Substitutions in a nanobody against a colicin E3-like ribonuclease domain

The target is a colicin E3-like ribonuclease domain-containing protein from Actinomycetota: MPYQSIPENCFIRRLERYFYRGRHIWISNDRRFRYTWDSLHGEVEAYTRRGWHVGVLDCNGRQIGGAVKGRRIDV

The starting nanobody, numbered sequentially along its chain, is: QVQLQESGGGLVEAGGSLRLSCLGSGLYFDLIAMGWFRQAPGKEREFVASINFIGGSTNYADSVKGRFTISRDNAKNTVYLQMSSLKPEDTAVYYCAGKDHLDNLVWGQGTQVTVSS

In silico complex, binder last:
Amino acid sequence: MPYQSIPENCFIRRLERYFYRGRHIWISNDRRFRYTWDSLHGEVEAYTRRGWHVGVLDCNGRQIGGAVKGRRIDV
Amino acid sequence: QVQLQESGGGLVEAGGSLRLSCLGSGLYFDLIAMGWFRQAPGKEREFVASINFIGGSTNYADSVKGRFTISRDNAKNTVYLQMSSLKPEDTAVYYCAGKDHLDNLVWGQGTQVTVSS
């Protein structure tokens, strides 16, 4: 099953990034949100700064999916 | 506890411009979106514009597209509604609303906009 790399035009490529607990995490410019790259679906997963899932974005930053209740990551 | 305070309403001639502001305080950083709604006398509150903080996208009611612009200033915890080409039918109380990650809504007190012909 092919995994998708982050497209060159994806907005997260322009954001500050750090590595924590086995994953790359991007920080929104207003520092409210954290993003991860879902290479299986080619999507951006968005979390609060405390790590709660709040939605799925496309590479233009448009929300294409809602929060998954109870899903979180370490940030 | 997020608190929202609108300002910038007033009386303006048709064709004029006005900028509304919504200042957030308290747990403002927990909001994932903010928007503007309006309510004319005897009518239901209706959506005007929103800005999604998660990715920065904006959305507008068809009746205001091309005339109104929503924006934010992160340094001031403020969201703006720039209104141009105002019409008498834009007369309403304008409310700022915020949404947190649990889909709870918070409302401001409202600011009156009156457009005279």

All structures and binding effects described here are inferred by computation rather than observed in experiments.

The first candidate is Leu31Ala, in the binder's CDR1, where leucine makes a backbone hydrogen bond to target Arg32. Provided alanine is present, the binder's hold is predicted to loosen greatly. No reliable bound pose emerges. Alanine retains the backbone atoms, so the leucine side chain probably helps position the loop.

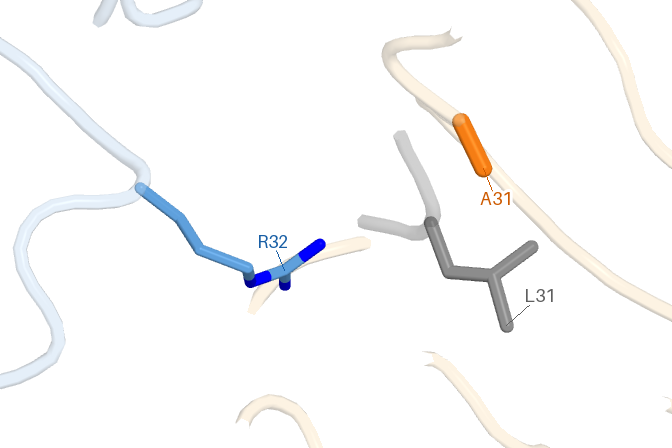
Leu31Ala beside target Arg32, with the old side chain gray, the new one orange and target residues blue. Dashes in these pictures mark polar contacts in a single prediction; the text follows the consensus of the predictions, so the two can differ.

Phe29Asp replaces a CDR1 ring that lies against target Arg32 and Arg49. Were the binder to take it on, the expected result would be better binding. Asp29 forms a salt bridge and a backbone hydrogen bond with Arg32 while still resting on Arg49. A negative charge likely suits this pair of arginines better than a ring does. The candidate becomes the working design.

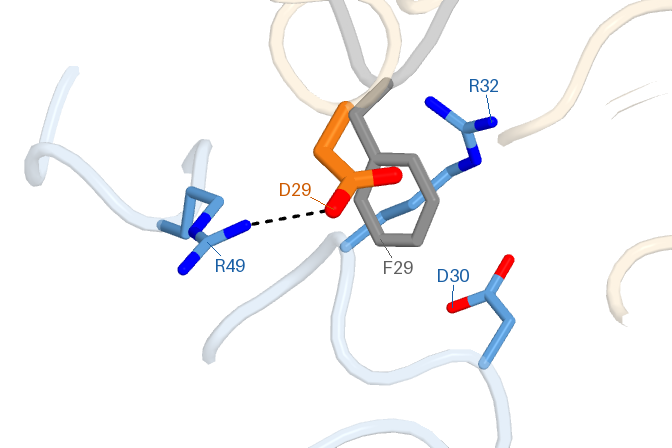
Phe29Asp with target Asp30, Arg32 and Arg49.

In CDR2, Asn52Phe changes a residue that hydrogen bonds to target Gln63. This binder is predicted to bind far less avidly than the working design. The model cannot place it confidently, perhaps because the ring is too bulky or cannot replace asparagine's polar interactions.

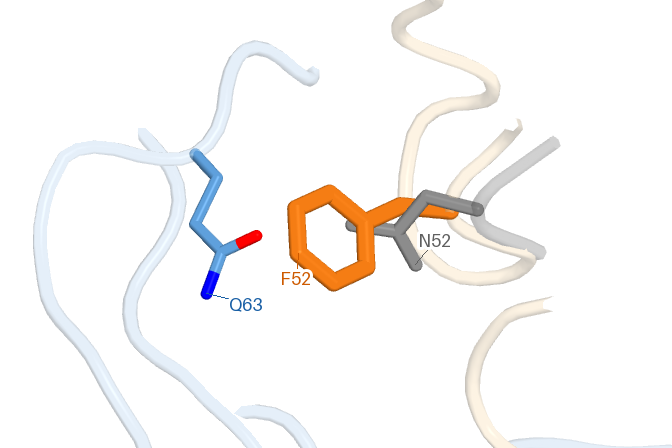
Asn52Phe near target Gln63.

Asn52Ala puts a small side chain at the same Gln63 contact. It leaves the computed hold much looser. Ala52 has no consistent target contact, and although binder Ile54 gains packing on target Ala46, binder Asp29 loses its backbone bond to target Arg32. With both large and small nonpolar replacements faring badly, asparagine's polarity or its influence on loop shape seems important.

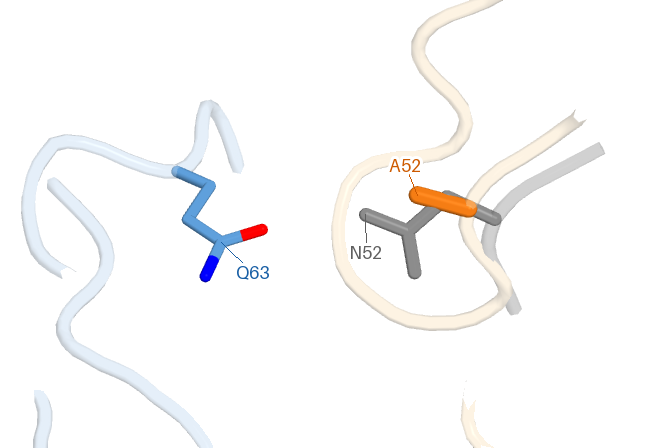
Asn52Ala near target Gln63.

Leu102Arg and Asn104Arg together change two CDR3 residues that have no steady contact with the target. The predicted affinity of this candidate comes out ahead. Neither arginine settles against the target, so the contacts do not explain the gain. Both enter the working design.

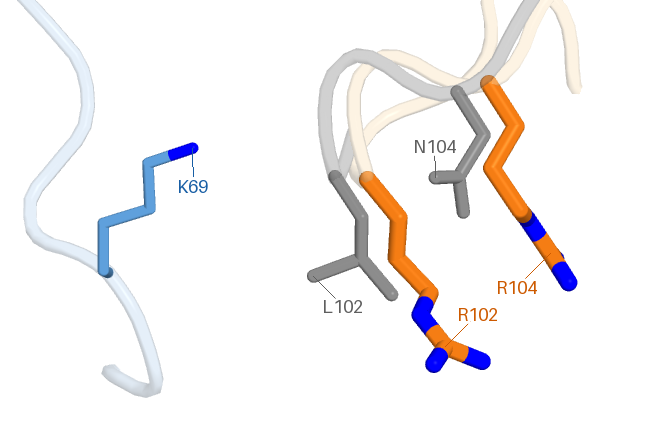
Leu102Arg and Asn104Arg, shown with target Lys69.

Ile54Leu alters a CDR2 residue that currently packs against target Phe33, Val54 and Gln63. Relative to the working design, it makes the modelled interaction stronger. Leucine keeps those partners and also reaches target Ala46, Gly55 and Leu57. Branching farther from the backbone probably lets it fit this largely hydrophobic strand surface better. Leu54 is carried forward.

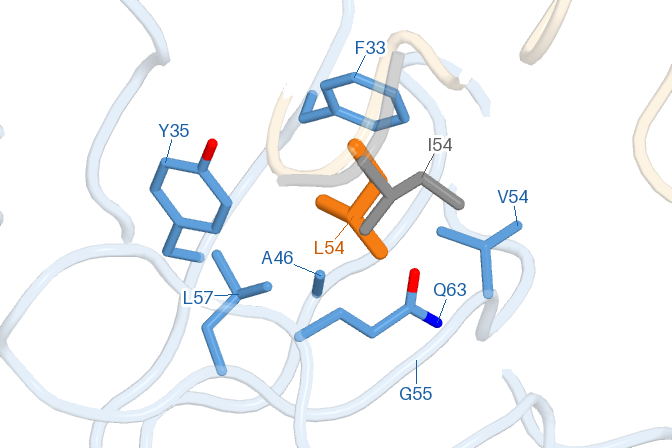
Ile54Leu among target Phe33, Tyr35, Ala46, Val54, Gly55, Leu57 and Gln63.

The next candidate combines Phe53Leu with Arg102Tyr. The binder's CDR2 phenylalanine rests on target Arg32 and Phe33, while its Arg102 has no regular partner. With both substitutions present, the hold is expected to loosen sharply. Leu53 touches the same two residues, and Tyr102 only grazes target Trp52. Losing a flat ring against an arginine and a phenylalanine could be costly, but either substitution may be responsible.

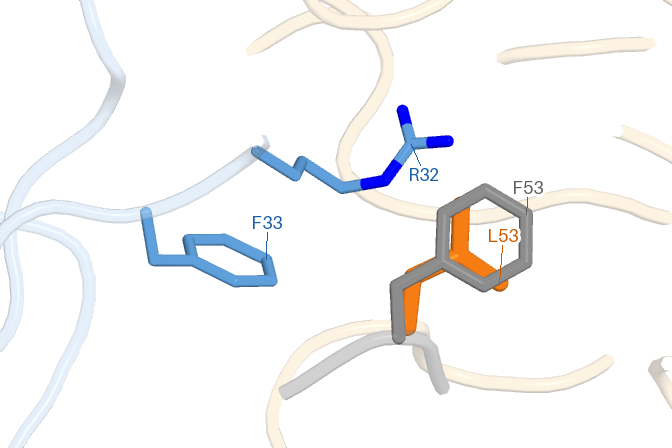
Phe53Leu against target Arg32 and Phe33.

Leu31Ile and Phe53Met change the binder residue whose backbone bonds to target Arg32 and the ring that covers target Arg32 and Phe33. Were the binder to adopt both, the predicted result would be a loss of binding. The same contacts persist, leaving the decline unexplained. Altered branching at 31 and lost aromaticity at 53 are both possible causes.

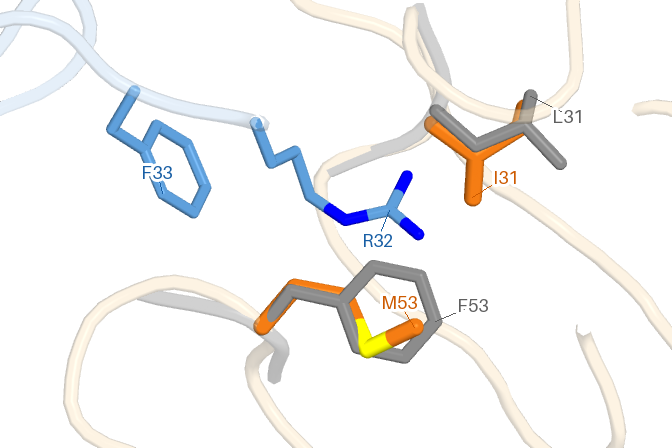
Phe53Met and Leu31Ile beside target Arg32 and Phe33.

Asp29Phe and Leu54Ile restore two starting residues, replacing the aspartate paired with target Arg32 and the leucine spread over the patch around target Phe33. This binder should, by prediction, bind much less avidly than the working design. Phe29 merely packs on Arg32. Ile54 gains a backbone bond to target Tyr35 but covers fewer residues, and binder Tyr28 loses its backbone bond to Arg32. The result agrees with the earlier single substitutions at both positions.

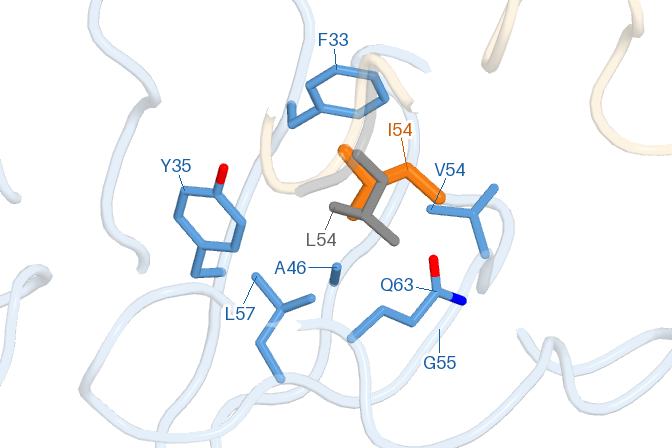
Leu54Ile among target Phe33, Tyr35, Ala46, Val54, Gly55, Leu57 and Gln63.

Leu27Asn and Leu31Pro both fall in CDR1, where Leu27 brushes target Arg49 and Arg50 and Leu31 bonds to target Arg32. The pair leaves the modelled hold far looser. Asn27 has no steady contact. Pro31 keeps the backbone bond and binder Asn77 gains a hydrogen bond to Arg32, but the binder's Tyr28 backbone bond and Asp29 salt bridge to that arginine disappear. Proline may distort the loop, though its effect is not isolated.

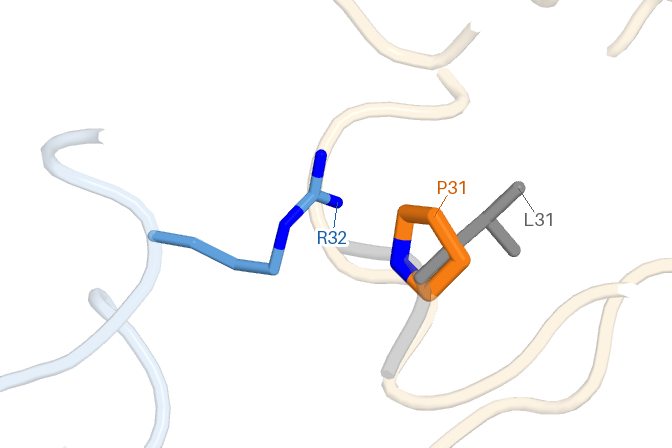
Leu31Pro beside target Arg32.

Asp30Leu and Phe53Lys replace a binder aspartate that forms salt bridges with target Arg49 and Arg50, and the ring on target Arg32 and Phe33. The computed affinity comes out far behind that of the working design. No dependable pose is found. Removing an acid and adding a base both seem ill suited to this arginine-rich surface, and their shares cannot be separated.

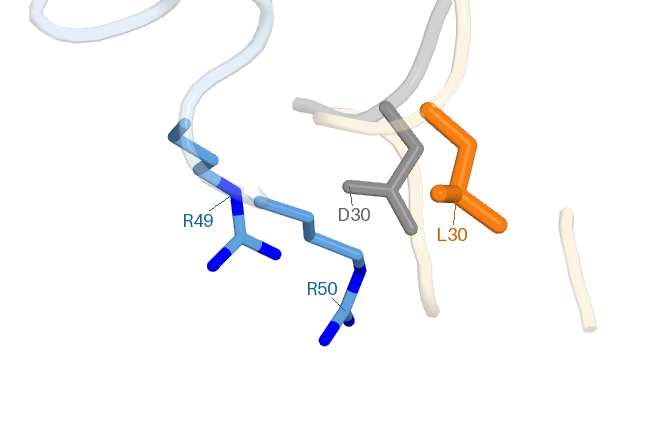
Asp30Leu with target Arg49 and Arg50, the variant overlaid on the earlier design's pose.

Asp29Pro comes with Leu54Ile, changing the binder's salt bridge to target Arg32 and its broad contact around target Phe33. Relative to the working design, they make the predicted interaction much weaker. Pro29 lies against target Arg32 and Arg49 but offers no charge, and Ile54 reaches only target Phe33, Val54 and Leu57. Binder Tyr28 and Leu31 lose their backbone bonds to Arg32, while binder Asn77 gains a hydrogen bond to it. Disrupted CDR1 bonding and reduced packing probably both contribute.

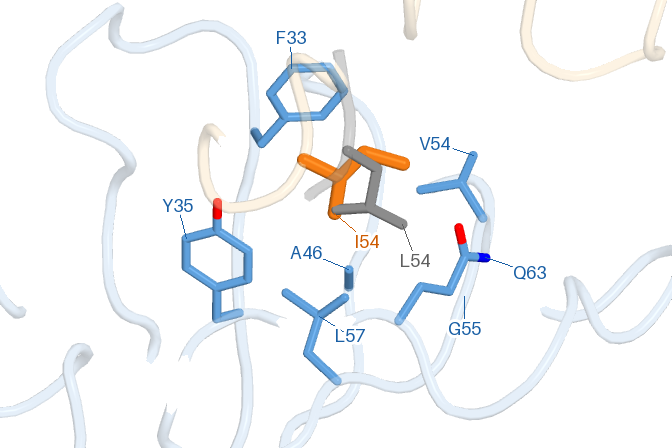
Leu54Ile, from the candidate with Asp29Pro, near target Phe33, Ala46, Val54, Leu57 and Gln63.

Arg102Leu returns a CDR3 position with no steady target contact to its starting residue. Provided Arg104 stays as it is here, the hold is expected to remain about the same. Leu102 finds no partner either. This suggests that the earlier CDR3 gain owes more to Asn104Arg. The working design keeps Arg102.

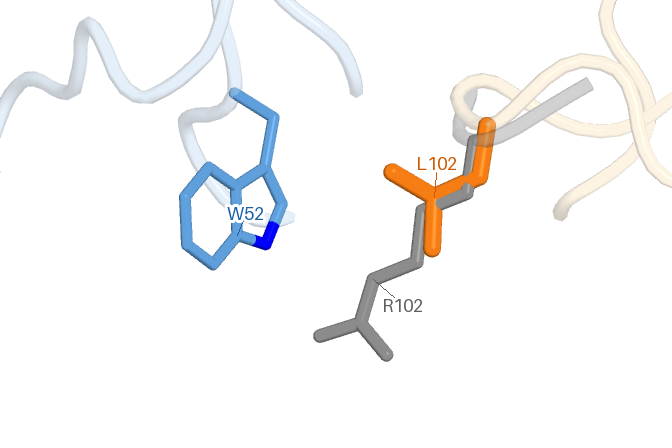
Arg102Leu, shown with target Trp52.

Phe53Tyr and Gly55Ile change two CDR2 residues, the ring on target Arg32 and Phe33 and a glycine that just touches target Gly61. Were the binder to take on both, the computed result would be improved binding. Tyr53 preserves the ring contacts, and Ile55 lightly touches target Leu57, Gly61 and Gln63. Binder Asn52 loses its bond to Gln63, and binder Leu54 no longer packs on target Ala46 or Gln63. These contacts do not readily explain the gain. Both substitutions join the working design.

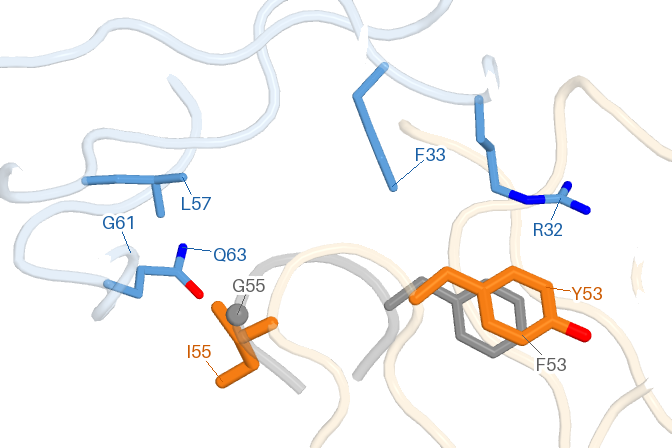
Phe53Tyr and Gly55Ile with target Arg32, Phe33, Leu57, Gly61 and Gln63.

Ile55Gly removes the binder side chain that skims target Leu57, Gly61 and Gln63, leaving Tyr53 in place. The resulting binder is expected to bind far less avidly than the working design. Gly55 only brushes Gly61, and the hydrogen bond from binder Asn52 to Gln63 returns without compensating. Ile55 therefore matters despite its light contacts, perhaps by restraining the loop or covering the edge of the hydrophobic patch.

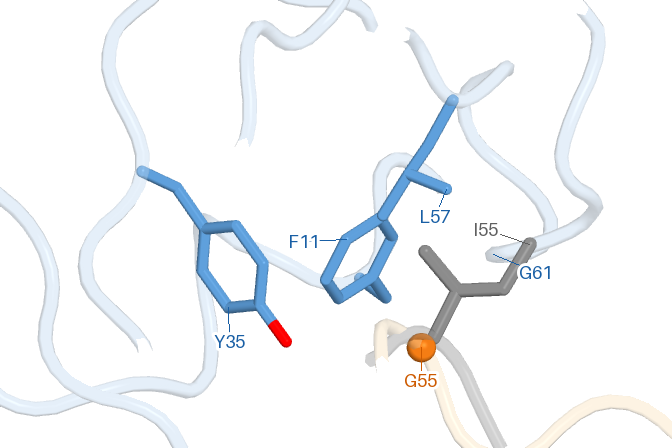
Ile55Gly with target Phe11, Tyr35, Leu57 and Gly61, the old binder overlaid on the new pose.

Asp29Asn and Tyr53Val replace the binder acid that now bridges target Arg32 and Arg49, and the ring on target Arg32 and Phe33. Together they leave the predicted hold much looser. Asn29 only grazes target Thr48 and Arg49, and Val53 trades ring packing for a backbone bond to Arg32. Binder Tyr28 and Leu31 lose their bonds to Arg32, and binder Ile32 leaves Phe33. Contacts gained elsewhere apparently cannot offset the combined loss of charge and ring.

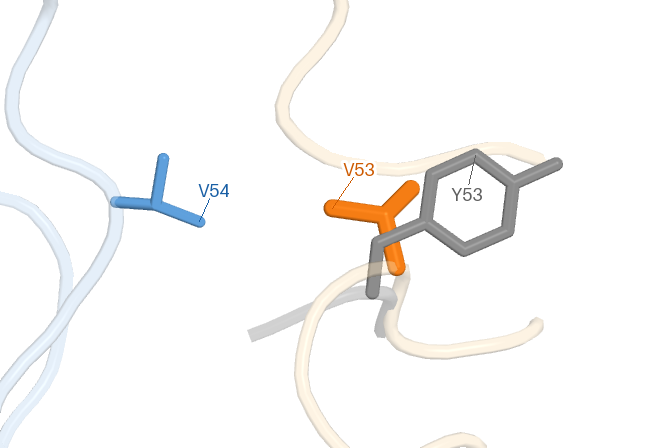
Tyr53Val with target Val54, the old binder overlaid on the new pose.

Leu31Asp places an acid at the CDR1 position whose backbone bonds to target Arg32. Its modelled affinity, set against the working design, comes out far behind. As with alanine, no convincing pose forms. A nearby arginine is evidently not enough to favor an acid, and leucine's hydrophobic bulk may be needed to support the loop.

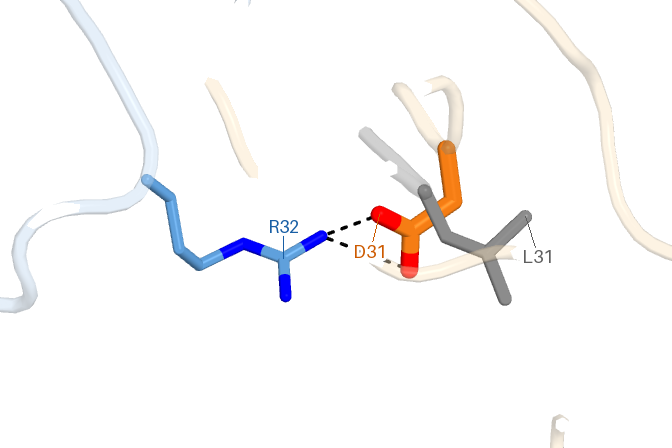
Leu31Asp beside target Arg32.

Tyr53Thr, on its own, replaces the ring lying on target Arg32 and Phe33. Relative to the working design, it makes the computed interaction far weaker. Threonine scarcely reaches either residue, and the binder shifts. Binder Asp30 gains a hydrogen bond to target Thr48, among other new contacts, but binder Tyr28 and Asp29 lose their backbone bonds to Arg32. The ring at 53 probably helps keep CDR1 seated as well as providing its own packing.

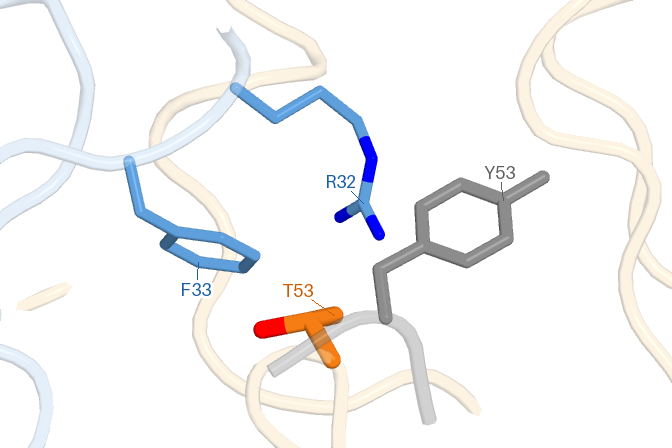
Tyr53Thr near target Arg32 and Phe33.

Asp30Glu lengthens the binder acid that packs and forms a salt bridge with target Arg50. With glutamate present, the hold is predicted to stay roughly level. Glu30 hydrogen bonds to target Thr48 and to the backbone of target Arg49 and Arg50, while binder Asp29 loses its salt bridge and backbone bond to target Arg32. The gains and losses seem to cancel, and Asp30 stays.

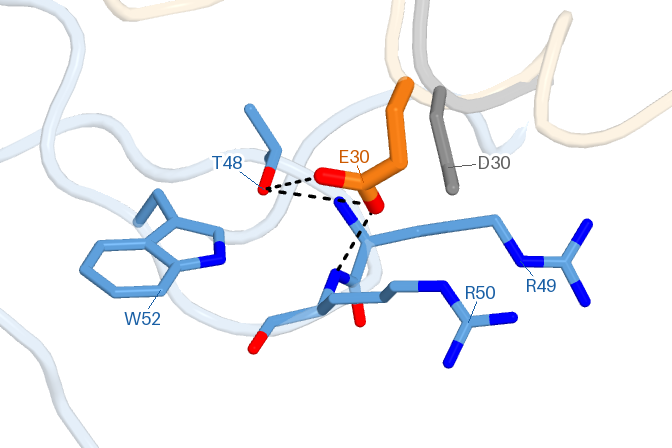
Asp30Glu among target Thr48, Arg49, Arg50 and Trp52.

The best design overall carries Phe29Asp, Phe53Tyr, Ile54Leu, Gly55Ile, Leu102Arg and Asn104Arg. It has a confidently modelled interface and is predicted to bind far better than the starting nanobody. Its sequence is: QVQLQESGGGLVEAGGSLRLSCLGSGLYDDLIAMGWFRQAPGKEREFVASINYLIGSTNYADSVKGRFTISRDNAKNTVYLQMSSLKPEDTAVYYCAGKDHRDRLVWGQGTQVTVSS

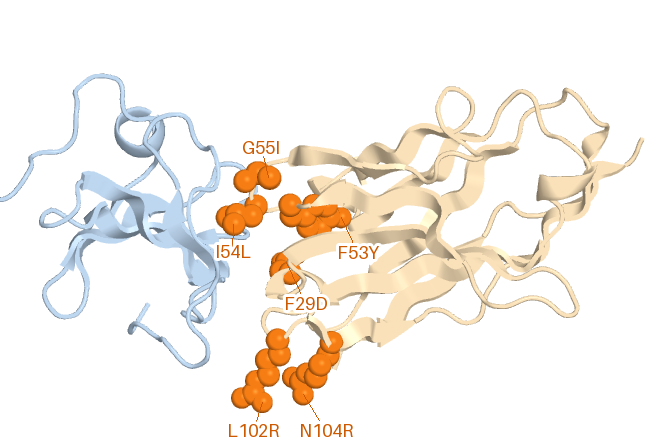
The final complex, with the target pale blue, the binder pale orange and side chains that differ from the start as orange spheres.

Against this target, the predictions favor acidic CDR1 side chains facing the loop arginines: Asp29 for target Arg32 and Arg49, and aspartate or glutamate at binder position 30 beside target Arg50. Target Arg32 also takes backbone hydrogen bonds from binder Tyr28, Asp29 and Leu31, and leucine is the preferred residue tried at 31.

On the neighboring strands, the predictions favor aromatic and hydrophobic packing. Binder position 53 does best with a ring over target Arg32 and Phe33, though tyrosine is not shown to beat phenylalanine. Leucine at 54 suits target Phe33, Val54 and Leu57, with isoleucine preferred to glycine at 55. Binder Ile32 adds packing on Phe33, and binder His101 rests on target Trp52. Asn52 is worth retaining even though its hydrogen bond is absent from the final model, and Arg104 appears helpful for reasons the contacts do not reveal.

The predictions argue against alanine or aspartate at binder position 31, nonpolar replacements at 52 and a small side chain at 53. Candidates that remove the charge at 29 or 30, or put proline into CDR1, also fare poorly, although each carries a second substitution.